The target is a putative PIN family toxin from a toxin-antitoxin system of Persicitalea jodogahamensis. Its site spans helices and neighboring loops, mixing nonpolar, polar and charged side chains.

Target sequence: MVIILDTNVLLSALFFKSGLSAAVLNYAILGNEPITSEWLLTEFHTKLNSPAFRKKNRNYHFDEETISRITDFTRHAFKLLTPDNPLPTLCRDPDDNNVLQLAEYGQAHYLITGDKDLLILKNFGSCQIVSPRSFAQLVGIIQ

Starting minibinder, 65 residues: DEKKKSIAEFVQRMLEDLAKEIHVLEKELDDDDEDEEEKEEIKDKIEQLMFLYDRFADMYQQLTQ

All structures here are modeled, and every verdict on binding is a prediction drawn from them, not a measurement. Changed positions always belong to the binder.

The first design changes K to R at position 3, K to I at position 4 and Q to F at position 48. Both lysines only graze the target, while Q48 lies against target Y60 and F62 and hydrogen-bonds to the H61 backbone. How does it compare with the start?

Result: Predicted binding is improved, making this the incumbent, the best so far and the basis for further changes. R3 hydrogen-bonds to the backbone of target I29 and N32, I4 meets L30, and F48 contacts F15, Y60, F62 and T66. Any of the three may contribute.

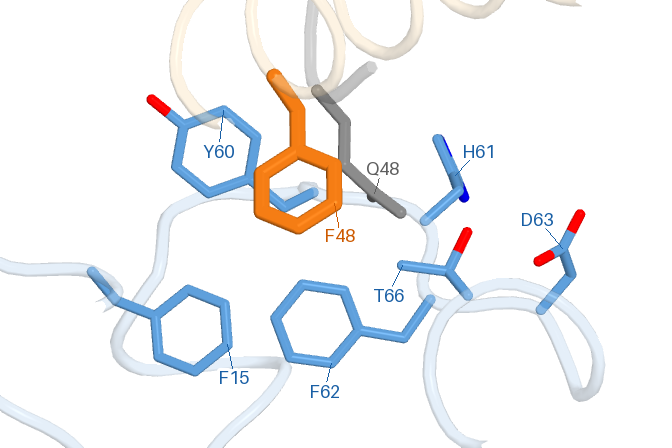
Q to F at position 48, with the old side chain gray, the new one orange, and target F15, Y60, F62 and T66 blue. Each close-up shows one of several predicted models, with close polar atoms joined by dashes; a bond that most other predictions lack is treated as absent in the text.

Binder I7 rests on target I29 and A77, E21 pairs with R69, F51 touches F15 and K17, and E47 has no steady partner. What follows from I to K at position 7, E to V at 21, E to L at 47 and F to Y at 51?

Result: The design falls far behind in the prediction, with no reliable placement. Putting charge into the nonpolar contact at position 7 is one plausible cause.

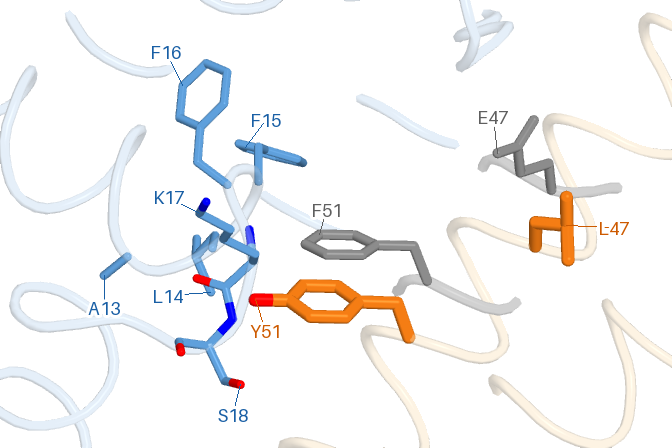
F to Y at position 51 and E to L at 47, near target F15, F16 and K17.

What about F to T at position 10 with M to I at 59? F10 covers target D72, F73 and H76, and M59 spans I29 and F73.

Result: Predicted affinity decreases. T10 keeps only target H76, I59 keeps only F73, and binder S6 loses its hydrogen bonds to H76. Thinner packing probably explains the drop.

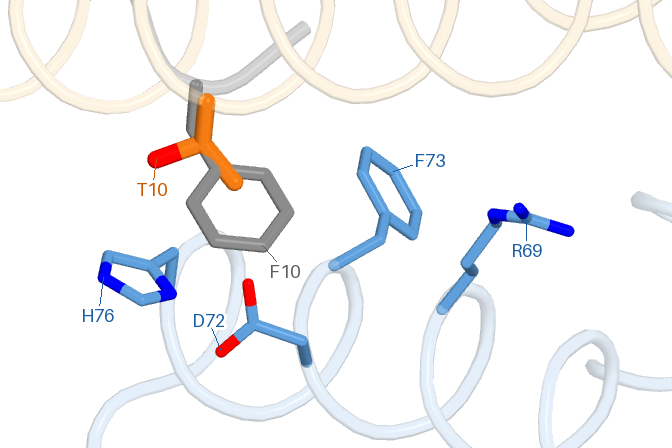
F to T at position 10, beside target D72, F73 and H76.

Suppose M to I at position 59 comes instead with M to L at 14, where methionine touches target R69 and F73. Does the pair help?

Result: It is expected to hurt. Binder L14 loses target F73, and I59 again misses I29. The branched replacements may lack methionine's reach.

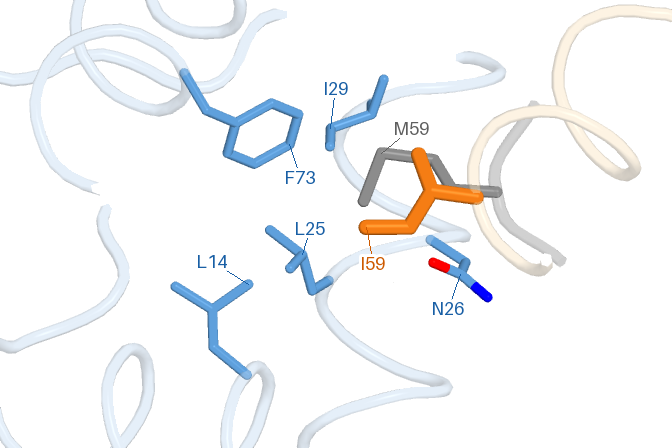
M to I at position 59, with target I29 and F73.

Binder I4 touches target L30, F48 sits among F15, Y60, F62 and T66, F56 meets target L14 and F73, and D58 grazes N26. How do I to V at position 4, F to Y at 48, F to R at 56 and D to L at 58 fare?

Result: Predicted binding is greatly reduced, and no dependable complex emerges. Arginine in the hydrophobic contact at 56 is a likely, though unisolated, cause.

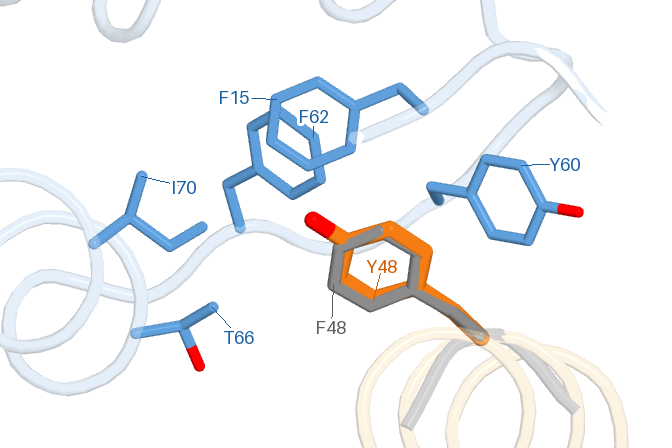
F to Y at position 48, overlaid on the incumbent's pose near target F15, Y60 and F62.

Is F to T at position 10 favorable alongside F to L at 51? The first ring covers target D72, F73 and H76, the second F15 and K17.

Result: The pair is computed to be unfavorable. T10 hydrogen-bonds to target H76 but loses its other partners, and L51 retains only F15. One new bond apparently cannot replace two rings.

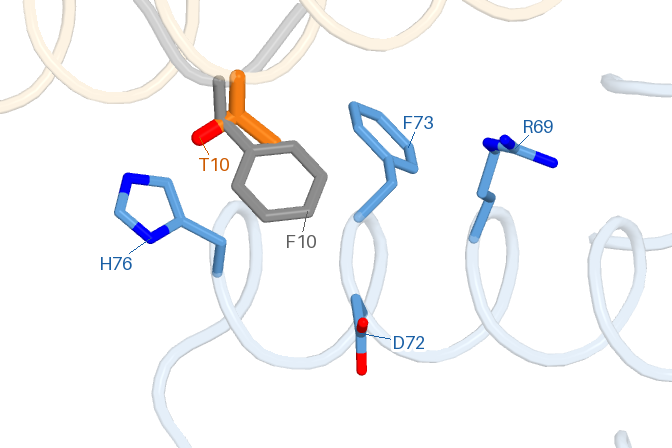
F to T at position 10, facing target D72, F73 and H76.

Binder D17 and E41 just brush target R69 and H61, respectively, while F48 contacts the aromatic cluster of F15, Y60 and F62. What happens with D to L at position 17, E to R at 41 and F to I at 48?

Result: This design comes out behind in the prediction. L17 meets target R69 and R41 finds no lasting partner. I48 loses target F15 and T66, suggesting it fills the space less well.

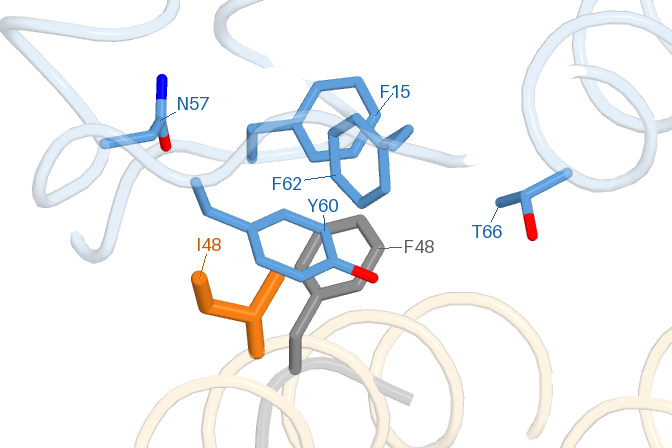
F to I at position 48, among target F15, Y60, F62 and T66.

What do D to P at position 17 and R to H at 55 do? D17 grazes target R69, while R55 touches A22 and hydrogen-bonds to the backbone of target A13 and F16.

Result: Predicted affinity decreases sharply. H55 touches target L14 but keeps only the A13 bond. P17 meets target R69, whose salt bridge to binder E21 disappears. Histidine is probably too short, and proline may distort the first helix.

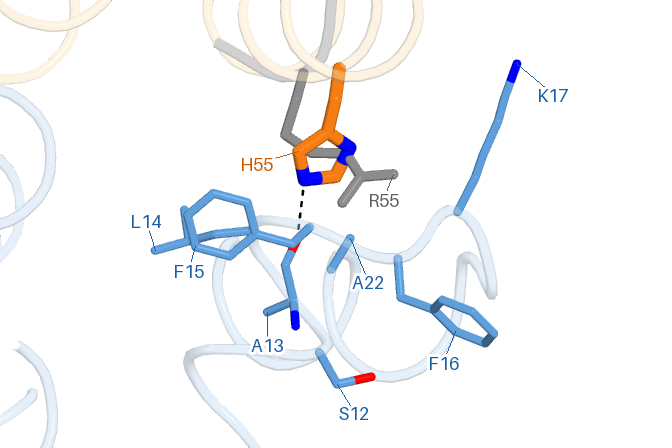
R to H at position 55, with target A13, L14, F16 and A22.

Binder F56 lies against target L14 and F73, and L63 against L30. How does the design respond to F to Y at position 56 and L to I at 63?

Result: The changes are computed to be strongly unfavorable. Both positions keep their partners, although binder R55 loses its bond to target F16. The contacts hardly explain so large a loss; burying tyrosine's hydroxyl may be costly.

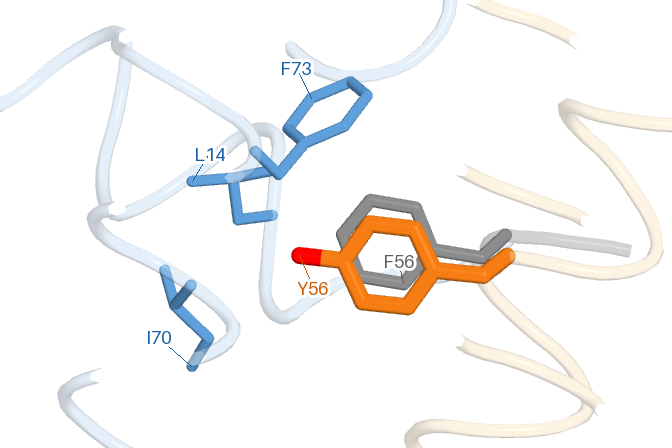
F to Y at position 56, beside target L14, I70 and F73.

What if F to T at position 10 accompanies R to L at 55? These replace the ring on target D72, F73 and H76 and the donor to the A13 and F16 backbone.

Result: The pair is expected to hurt badly, and the binder's placement becomes uncertain. Leucine's side chain cannot make arginine's hydrogen bonds, which probably matters.

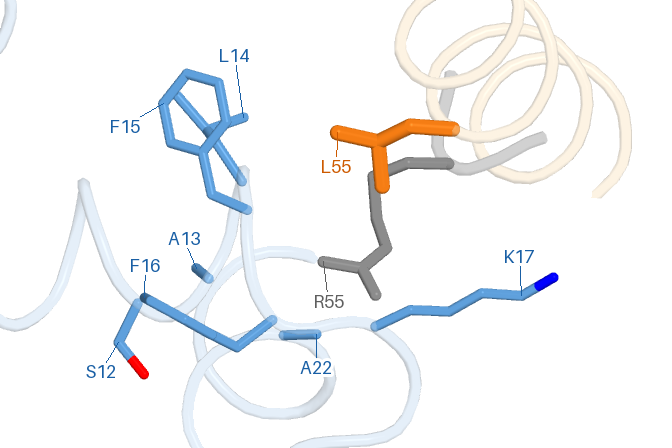
R to L at position 55, near target A13, F16 and A22.

Binder I4 touches target L30, Q62 touches N26, and E21 pairs with R69 close to acidic D63 and E65. Where do I to L at position 4, E to L at 21 and Q to N at 62 lead?

Result: Predicted binding is reduced. L4 shifts to target I29, N62 shifts to L30, and L21 scarcely reaches T66. Losing the salt bridge may outweigh any relief from repulsion.

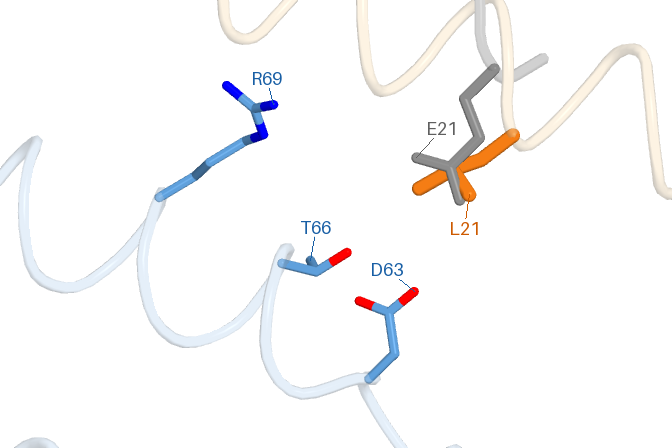
E to L at position 21, with target D63, T66 and R69.

How do E to R at position 41 and F to R at 48 fare? E41 skims target H61, and F48 occupies the aromatic cluster.

Result: The design lands far behind in the prediction. R41 has no stable contact, and R48 trades the ring's packing for a hydrogen bond to the target H61 backbone, apparently a poor exchange.

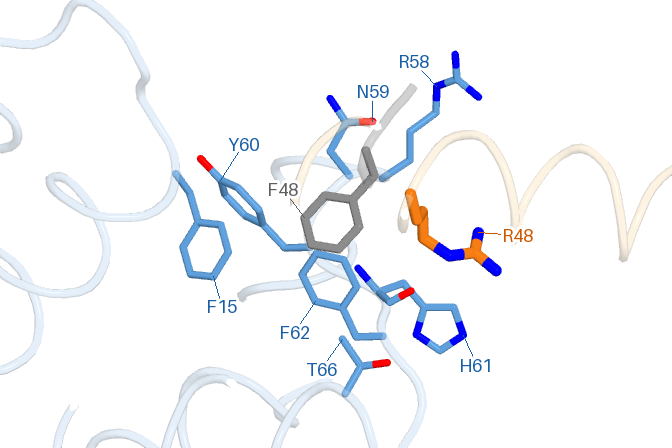
F to R at position 48, among target F15, Y60, H61 and F62.

Binder F10 covers target D72, F73 and H76, M14 meets R69 and F73, L18 grazes R69, and R13 lacks a steady partner. What comes of F to T at position 10, R to A at 13, M to L at 14 and L to F at 18?

Result: Predicted affinity increases, and this becomes the incumbent. T10 now keeps all three partners. Binder A13 and L14 meet target R69, with the leucine also reaching I70, while F18 only brushes F62 and T66. Binder I7 gains target F73 and H76, though E21 loses R69 and F48 loses F15. Smaller side chains may together let the first helix settle differently, which could explain why two changes from losing designs are accommodated here.

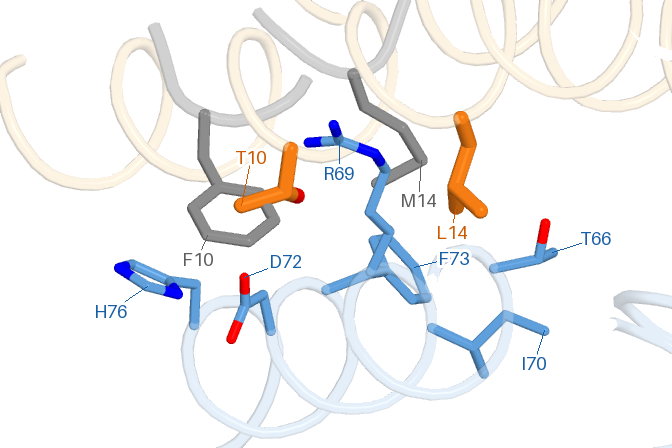
F to T at position 10 and M to L at 14, facing target R69, I70, F73 and H76.

Binder F48 now contacts target N57, Y60 and F62, and L52 contacts F15 and F62. Do F to T at position 48 and L to V at 52 help?

Result: They are expected to hurt. T48 retains only target Y60, and V52 only F15. Both seem too small to reach F62, although binder L49 picks it up.

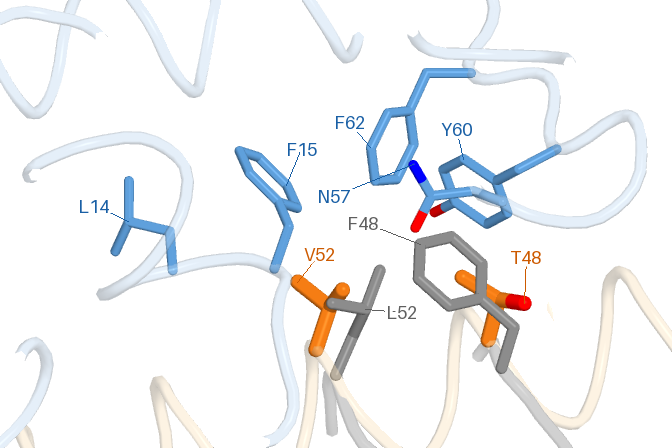
F to T at position 48 and L to V at 52, with target F15, Y60 and F62.

What about E to K at position 21 with M to I at 59? In the incumbent, E21 touches target Y60 near D63, and M59 contacts only F73.

Result: This design comes out ahead in the prediction and becomes the incumbent. K21 forms salt bridges with target D63 and E65 and hydrogen-bonds to T66, while I59 keeps F73. Binder D17 exchanges a salt bridge with target R69 for a bond to T66. Turning repulsion into attraction at 21 is the likeliest benefit, though it is not tested alone.

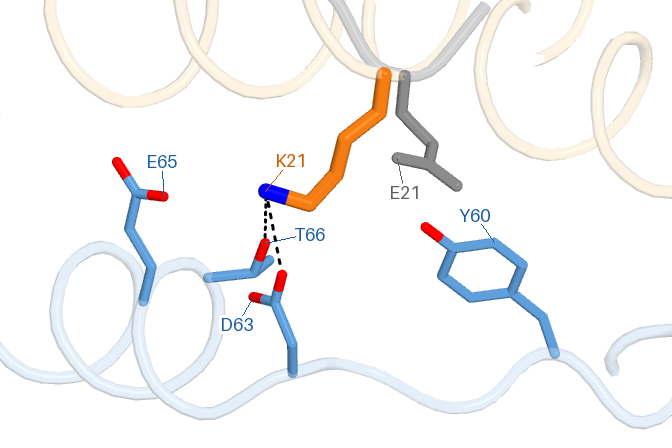
E to K at position 21, near target D63, E65 and T66.

Binder D17 bonds to target T66, D44 pairs with R58, R55 holds the target A13 and F16 backbone, and L63 touches L30. What follows from D to F at position 17, D to L at 44, R to F at 55 and L to F at 63?

Result: Predicted binding is much reduced. F17 lies on target E65, T66 and R69, L44 on R58, F55 on target L14 and L25, and F63 on I29 and L30. This packing apparently cannot repay the lost hydrogen bonds and salt bridge.

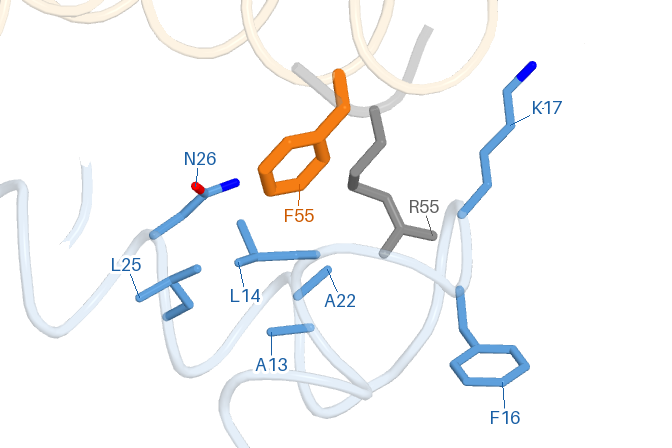
R to F at position 55, beside target A13, L14, F16 and L25.

How do L to R at position 14, E to L at 47, F to V at 56 and L to N at 63 fare? Binder L14 contacts target R69 and I70, E47 pairs with R58, F56 meets target L14 and F73, and L63 touches L30.

Result: Predicted affinity decreases steeply, with no trustworthy bound arrangement. Disturbing three packing positions and a salt bridge probably removes too much support.

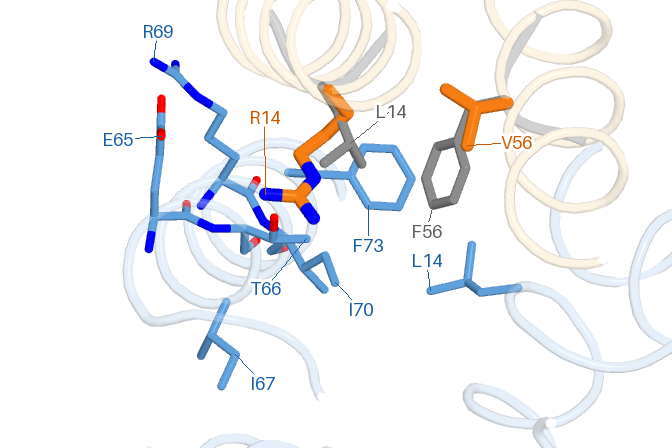
L to R at position 14 and F to V at 56, overlaid on the incumbent's pose near target L14, R69, I70 and F73.

The best design overall is the incumbent carrying R3, I4, T10, A13, L14, F18, K21, F48 and I59, far ahead of the start in the prediction.

Final sequence: DERIKSIAETVQALLEDFAKKIHVLEKELDDDDEDEEEKEEIKDKIEFLMFLYDRFADIYQQLTQ

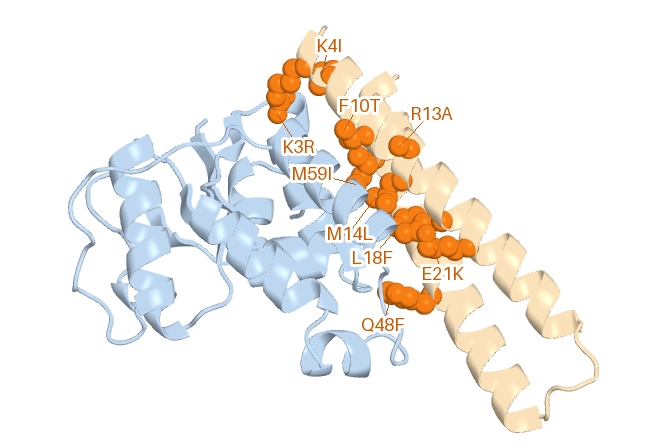
The final complex, with the target pale blue, the binder pale orange and side chains that differ from the start as orange spheres.

Against this target, the predictions favor a hydrophobic center with well-matched polar edges. On the binder's second helix, that means phenylalanines at 48 and 51 and leucine at 52 for the target's aromatic cluster, plus phenylalanine at 56 against target L14 and F73. On the first helix, I7 and V11 cover target F73, and threonine at 10 is favored only in company with the changes at 13, 14 and 18.

Around that center, the preferred design has arginines at 3 and 55 bonding to target backbone, lysine at 21 facing target D63 and E65, and acidic residues at 44 and 47 beside target R58. Although all changes come in groups, the predictions argue against smaller or charged residues at 48, replacing R55 or F56, adding charge to nonpolar contacts, and placing proline within a helix.